The target was a DUF722 domain-containing protein from Leuconostoc.

Target sequence: MADRIDRYLSDYYSGVIDMQIKLRKIELQTPETVDENIGGGTAQNKENRVLDNQLIIEESDYALQSFIRDKWCMSNFLKILTEEERAMLSLRYDRRRKRSWSQVARMLSKSESQCHRDLQNIKQIYRKSVFAYQPVDNSE

Starting minibinder sequence: GEEEQRKRYAEIELELMLRLEELLKEFDAAQRAVAEEGTPAAKARLASVHREFMETLARYREARAKQ

Predicted starting complex, target first:
Amino acid sequence: MADRIDRYLSDYYSGVIDMQIKLRKIELQTPETVDENIGGGTAQNKENRVLDNQLIIEESDYALQSFIRDKWCMSNFLKILTEEERAMLSLRYDRRRKRSWSQVARMLSKSESQCHRDLQNIKQIYRKSVFAYQPVDNSE
Amino acid sequence: GEEEQRKRYAEIELELMLRLEELLKEFDAAQRAVAEEGTPAAKARLASVHREFMETLARYREARAKQ
């Protein structure tokens, strides 16, 4: 059964969170902002103001900062897992590779049943961790 | 039904993600061309890439939402 944890893992290992961060930064650049950044104007003071303004825009953007926080939370959760647990997750949750549990089990020299048990244990660790806050669903 | 629609939009989402990765490279190159050359043609290219990027991003978000 797919749940929110599966989506978070998939977004992390498929590169979706990194892509969302990059996409949001570009989205915050308007055609006017891009022209200013590249030098439609000429003054050194103007260049400094454009860079400072872009940093302020990014630091104030709720969506961008939420993606950065989601990445930070997942990366720290993964640090409390073993190397073997992280390897299993990386093999299974990269959507670009489309690996089945049977393929993952073979690559790890485990049974599918053991992989499912290991996954349920990982999910239980996640639910009990401070990183289980739902950053996207939390109002802050 | 809904499962088949979800799988279809998940495939569309993946295709759009790959296209967005290409557009990011094109966007970076167009920004450099404007910085180095500053010609009207370079600026027109940057605007065209930015427009396609925003259109593709909207489709990507729609495909994610329909899952």
């Amino acid at each position: 059964m797919a749940d929110r944890i599966d989506r978070y893992l998939s977004d992390y290992y498929s590169g979706v969170i990194d892509m969302q961060i990059k996409l949001r930064k570009i989205e915050l650049q308007t055609p006017e902002t891009v022209d200013e950044n590249i030098g439609g104007g000429t003054a050194q003071n103007k260049e400094n103001r454009v860079l400072d303004n872009q940093l302020i825009i990014e630091e104030s953007d709720y969506a961008l900062q939420s993606f950065i926080r989601d990445k930070w939370c997942m990366s720290n959760f993964l640090k409390i897992l073993t190397e073997e647990e992280r390897a299993m997750l990386s093999l299974r949750y990269d959507r670009r590779r489309k690996r089945s549990w049977s393929q993952v089990a073979r690559m790890l020299s485990k049974s599918e049943s053991q992989c499912h048990r290991d996954l349920q244990n990982i999910k239980q660790i996640y639910r009990k961790s401070v990183f289980a806050y739902q950053p996207v669903d939390n109002s802050e | 039904g809904e499962e088949e629609q979800r799988k279809r939009y998940a495939e569309i989402e993946l295709e759009l993600m790959l296209r967005l990765e290409e557009l990011l490279k094109e966007f970076d190159a167009a920004q450099r061309a404007v910085a180095e050359e500053g010609t009207p043609a370079a600026k027109a290219r940057l605007a065209s890439v930015h427009r396609e990027f925003m259109e593709t991003l909207a489709r990507y978000r729609e495909a994610r939402a329909k899952q």

All structures and binding effects here were computed, not measured, and may be mistaken.

## Mutant 1

L20→W/L57→Y/Y60→H replaced two binder leucines that lay against target L23 and a tyrosine that grazed target V16. The mutant was a poorer predicted binder than the start, which remained the working design. It had no reliable placement on the target. Larger rings may have crowded L23, but no substitution was tested alone.

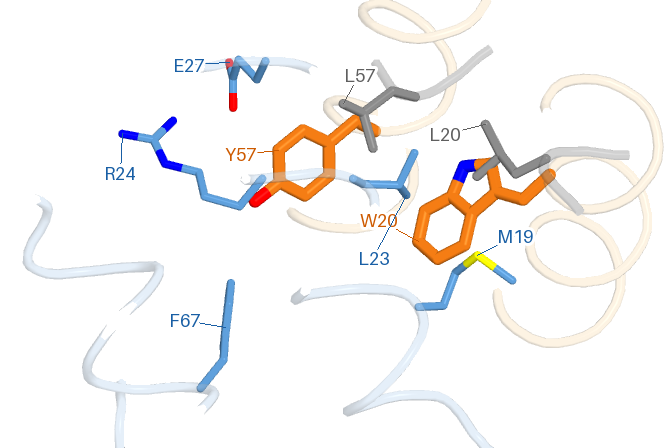
L20→W and L57→Y near target M19, L23, R24 and E27, with old side chains in gray, new ones in orange and target residues in blue. Throughout, dashed lines are the polar contacts of just the one model drawn; some don't hold up in repeat predictions, and the text doesn't count them.

## Mutant 2

In Q31→Y/V34→L/R64→L, the old Q31 had hydrogen-bonded to target Q29, and binder V34 had no lasting contact. R64 had formed a salt bridge with target D11, close to target R7. The predicted loss was large. The binding mode became uncertain, possibly because leucine could not pair with the aspartate.

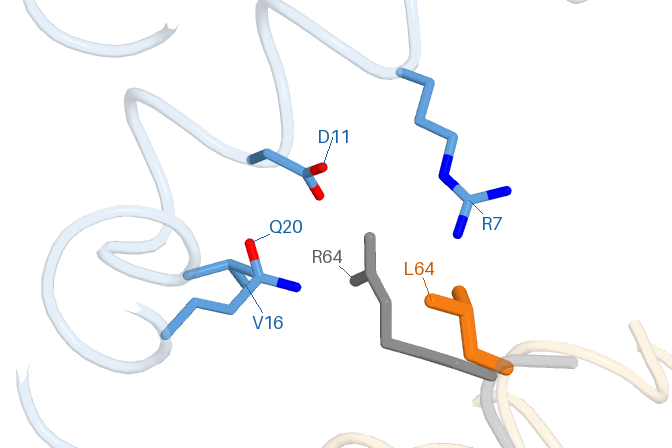
R64→L overlaid on the working design's pose, with target R7, D11, V16 and Q20.

## Mutant 3

E21→Y/V34→I/R64→F changed a glutamate resting on target M19, the binder's noncontacting valine and the arginine paired with target D11. It came out behind in the prediction. No dependable complex emerged. Loss of the D11 salt bridge, shared with the previous mutant, was a plausible cause.

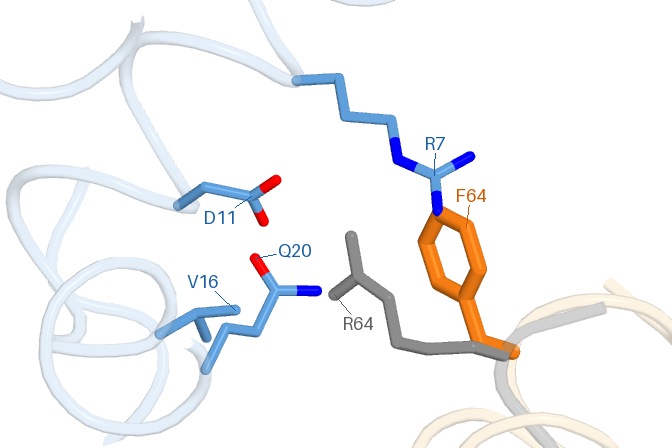
R64→F superimposed on the working design's pose, beside target R7, D11, V16 and Q20.

## Mutant 4

Before M17→F/Q31→R/H50→Y, binder M17 touched target R96, Q31 hydrogen-bonded to target Q29, and H50 met target P31. The combination gave a predicted gain and became the working design.

F17 lay across target G15, V16 and M19, R31 kept the hydrogen bond, and Y50 rested on target I26. Binder L18 now contacted R96. The rings probably covered nonpolar surface better, though the gain could not be assigned to one substitution.

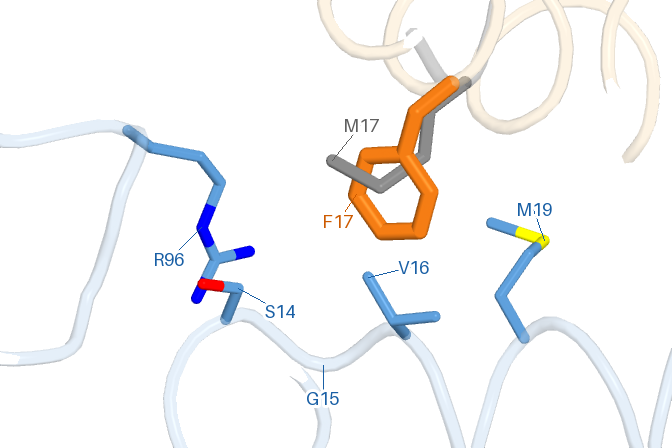
M17→F with target S14, G15, V16, M19 and R96.

## Mutant 5

A10→Q lengthened a binder residue whose backbone hydrogen-bonded to target R95. Predicted binding was essentially unchanged, and alanine stayed. Q10 made the same bond, as might be expected for a main-chain contact.

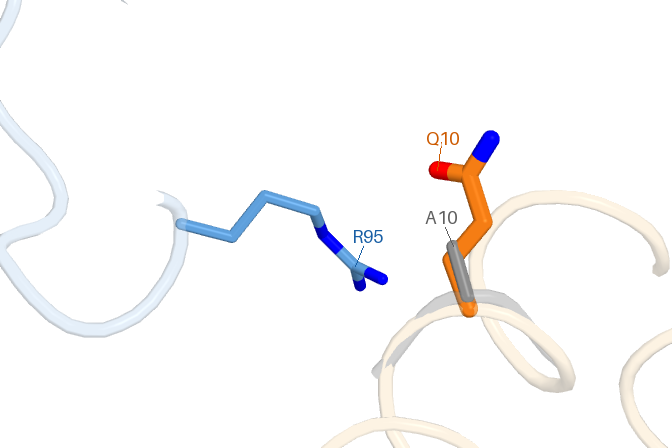
A10→Q beside target R95.

## Mutant 6

E13→Q/F17→L/Y60→F altered a glutamate that paired with target R95 near target D11, the ring covering target G15, V16 and M19, and a tyrosine skimming target V16 and Q20. The set was computed to be unfavorable. The binder could not be placed with confidence, perhaps owing to the lost charge, the smaller residue at 17 or both.

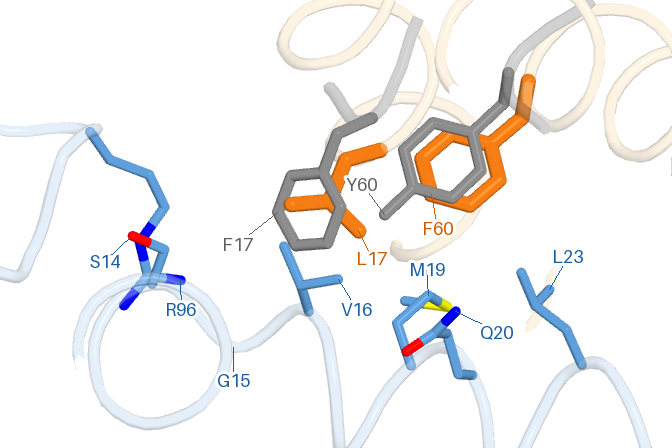
F17→L and Y60→F among target G15, V16, M19, Q20 and R96.

## Mutant 7

E13→Q alone neutralized the binder's salt-bridge partner for target R95. This mutant came out far behind in the prediction. It had no well-defined binding mode. Since glutamine nearly matches glutamate in shape, the charge was probably what mattered. The contacts did not explain why the preceding triple mutant suffered less.

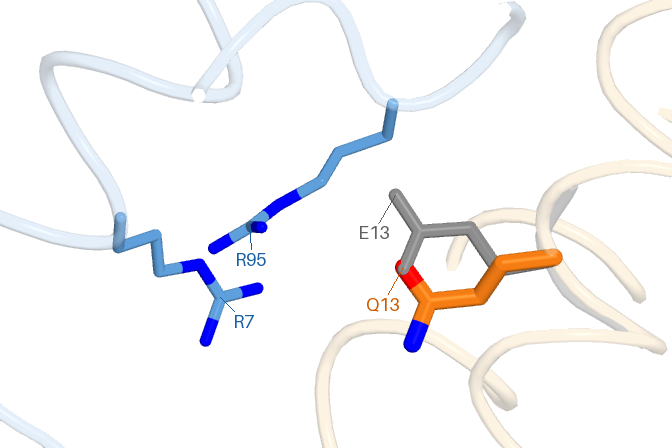
E13→Q with target R7 and R95.

## Mutant 8

F27→Y added a hydroxyl to a binder ring seated on target I26. The result was a better predicted binder, and it became the working design. Y27 retained I26 and hydrogen-bonded to target Q29, suggesting that tyrosine suited this boundary between nonpolar and polar surface.

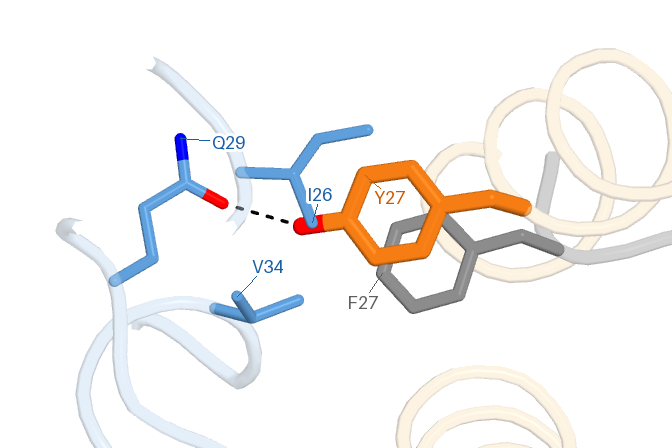
F27→Y with target I26, Q29 and V34.

## Mutant 9

E13→D/E21→R/Y27→R involved E13, paired with target R95; E21, touching target M19 and paired with target R96; and Y27, engaging target I26 and Q29. A predicted loss followed.

D13 kept its salt bridge, but R21 put positive charge beside R96, and R27 only brushed the tyrosine's partners. Binder Y50 and M54 lost target I26 and E27, respectively, while Y60 gained target L23 and R61 hydrogen-bonded to target Q20. Repulsion and the missing ring likely outweighed these additions.

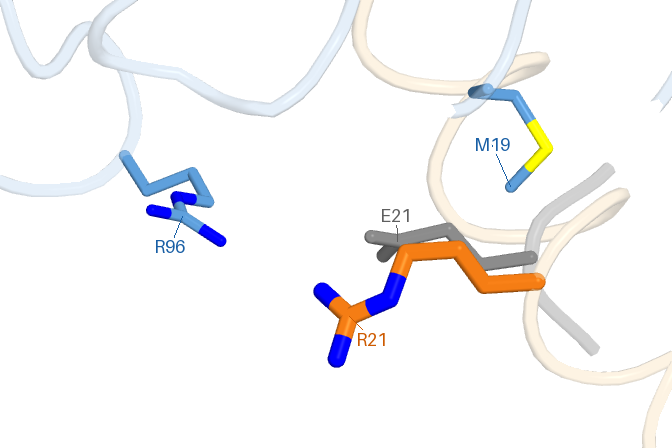
E21→R beside target M19 and R96.

## Mutant 10

M54→Y/L57→Y/Q67→W put aromatics where M54 met target E27, L57 met target L23 and E27, and the binder's terminal Q67 grazed target R7. The mutant fell behind the working design in the prediction. Y54 scarcely reached E27, Y57 kept both partners, and W67 lay against target R7 and R95. The tyrosines may have fitted less well than the slimmer originals.

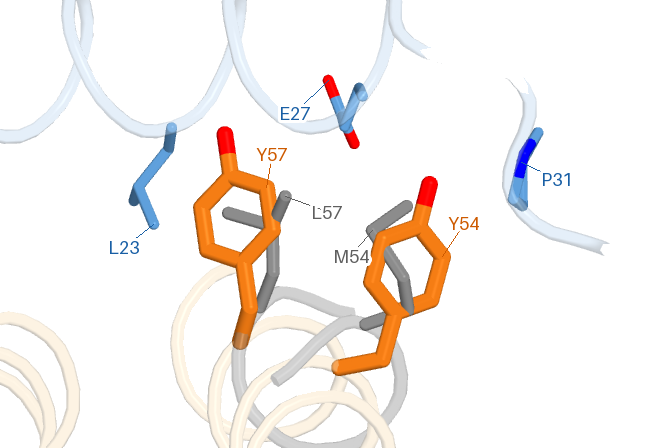
M54→Y and L57→Y with target L23, E27 and P31.

## Mutant 11

E21→Q removed the charge from a binder residue that touched target M19 and formed a salt bridge with target R96. The prediction was about level, so E21 remained. Q21 kept only the M19 contact, implying that this salt bridge mattered much less than that of E13.

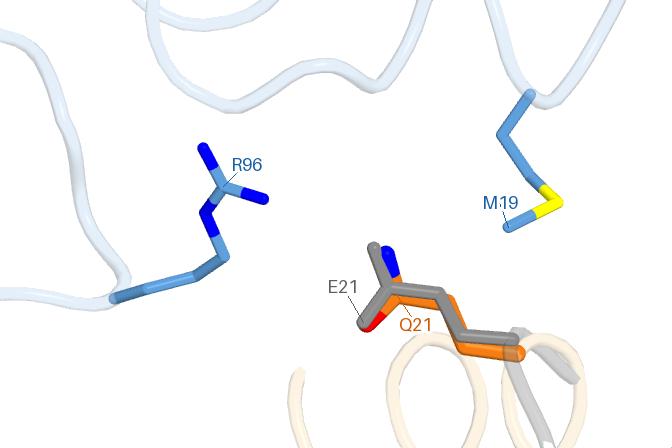
E21→Q with target M19 and R96.

## Mutant 12

L24→V/Y50→F/L57→H changed L24, on target M19 and K22; Y50, then on target I26 and P31; and L57, on target L23 and E27. The set was computed to be roughly neutral and was not kept.

V24 met I26, F50 met I26 and target T30, and H57 retained L23 while hydrogen-bonding to E27. Binder R31 regained a hydrogen bond to target Q29, and F53 reached E27. New contacts apparently balanced those lost.

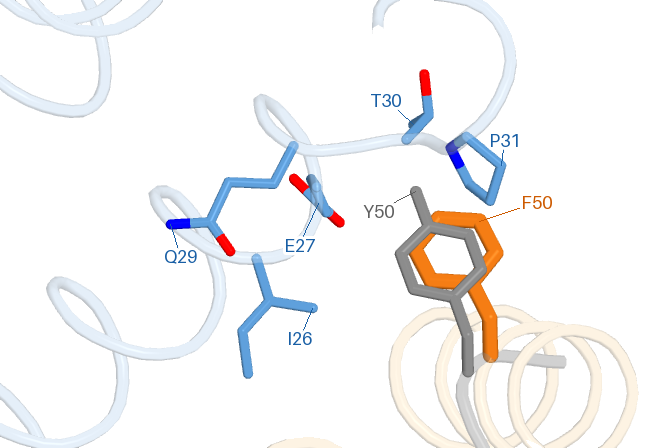
Y50→F among target I26, E27, Q29, T30 and P31.

## Mutant 13

E13→D/K43→S/R64→W altered the binder's salt-bridge partners for target R95 and D11, along with K43, which had no stable contact. It was a much poorer predicted binder. Its position on the target was unresolved. Because D13 had preserved its salt bridge in mutant 9, suspicion fell mainly on losing R64.

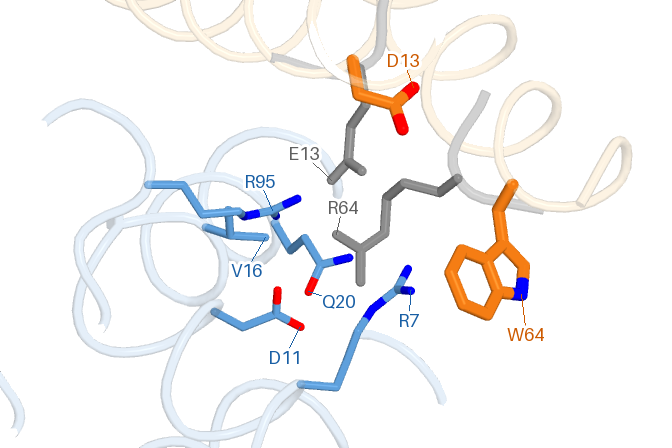
R64→W and E13→D overlaid on the working design's pose, with target R7, D11, V16, Q20 and R95.

## Mutant 14

R31→K/L46→H/Q67→W affected peripheral binder residues: R31 lightly touched target Q29, L46 had no regular partner, and Q67 grazed target R7. There was no clear predicted gain or loss, and the working design stood. K31 remained marginal, H46 reached target V34, and W67 rested on target R7 and R95. These added contacts seemed to contribute little overall.

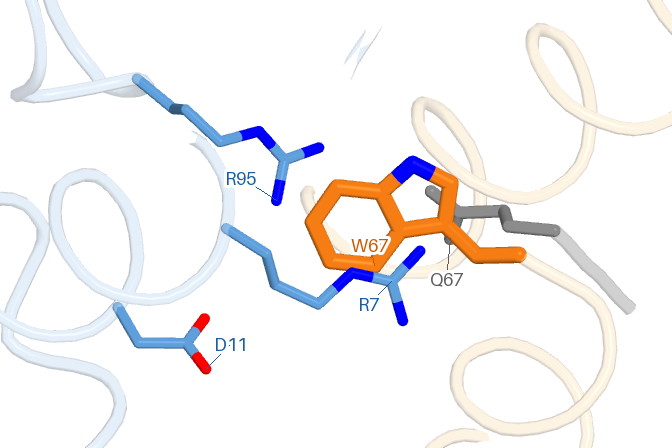
Q67→W with target R7, D11 and R95.

## Mutant 15

F53→M exchanged a binder ring contacting target L23 and I26 for a flexible chain. The predicted gain was large, and the mutant became the working design.

M53 kept both partners. Elsewhere, binder L14, F17 and L24 gained target R95, R96 and L23, respectively, while E21 and L24 lost target M19. Methionine may have let the binder's first helix settle more favorably against the target.

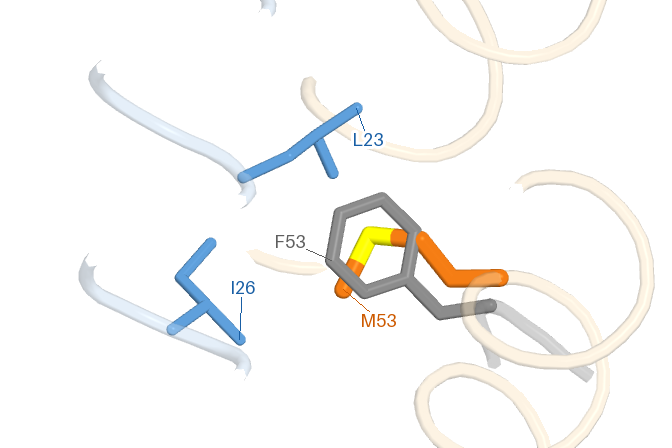
F53→M beside target L23 and I26.

## Mutant 16

A10→Q/F17→K/R31→I replaced A10, bonded through its backbone to target R95; F17, covering target G15, V16, M19 and R96; and R31, now against target V34. The combination was computed to be unfavorable.

Q10 and I31 made no lasting contacts. K17 touched target S14, V16 and M19 and hydrogen-bonded to the S14 backbone, but brought positive charge near R96. Binder E13 and L14 lost R95, and L18 lost R96. Repulsion from the lysine plausibly loosened this region, although its effect was not isolated.

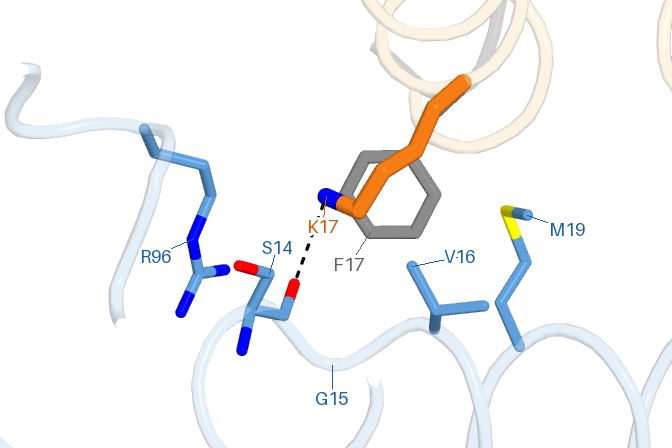
F17→K with target S14, G15, V16, M19 and R96.

## The final design

Mutant 15 was the best overall and a far better predicted binder than the start, with a confidently modelled interface. It carried M17→F/F27→Y/Q31→R/H50→Y/F53→M.

Final sequence: GEEEQRKRYAEIELELFLRLEELLKEYDAARRAVAEEGTPAAKARLASVYREMMETLARYREARAKQ

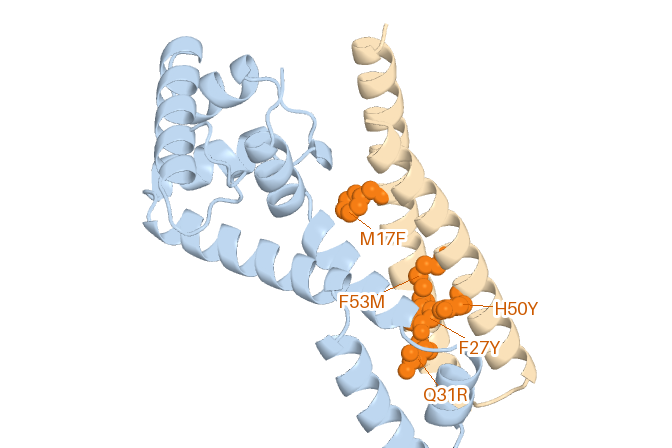
The final complex, with the target in pale blue, the binder in pale orange and side chains that differ from the start as orange spheres.

The predictions favored a nonpolar binder face along target V16, M19, L23 and I26. It comprised phenylalanine at 17, leucines at 20, 24 and 57, tyrosines at 27 and 50, and methionine at 53. Single substitutions gave the clearest support to a flexible chain at 53 and a ring at 27 able to hydrogen-bond to target Q29.

Around that face, they favored complementary charges, above all an acid at binder position 13 for target R95. Arginine at 64 also appeared important for target D11, although it was only replaced in combinations, whereas the acid at 21 was dispensable. Neutralizing position 13 was the clearest thing to avoid. On the weaker evidence of combined substitutions, the predictions also disfavored hydrophobic residues at 64, positive charge at 17 or 21 near target R96, and bulky aromatics at 20, 54 and 57.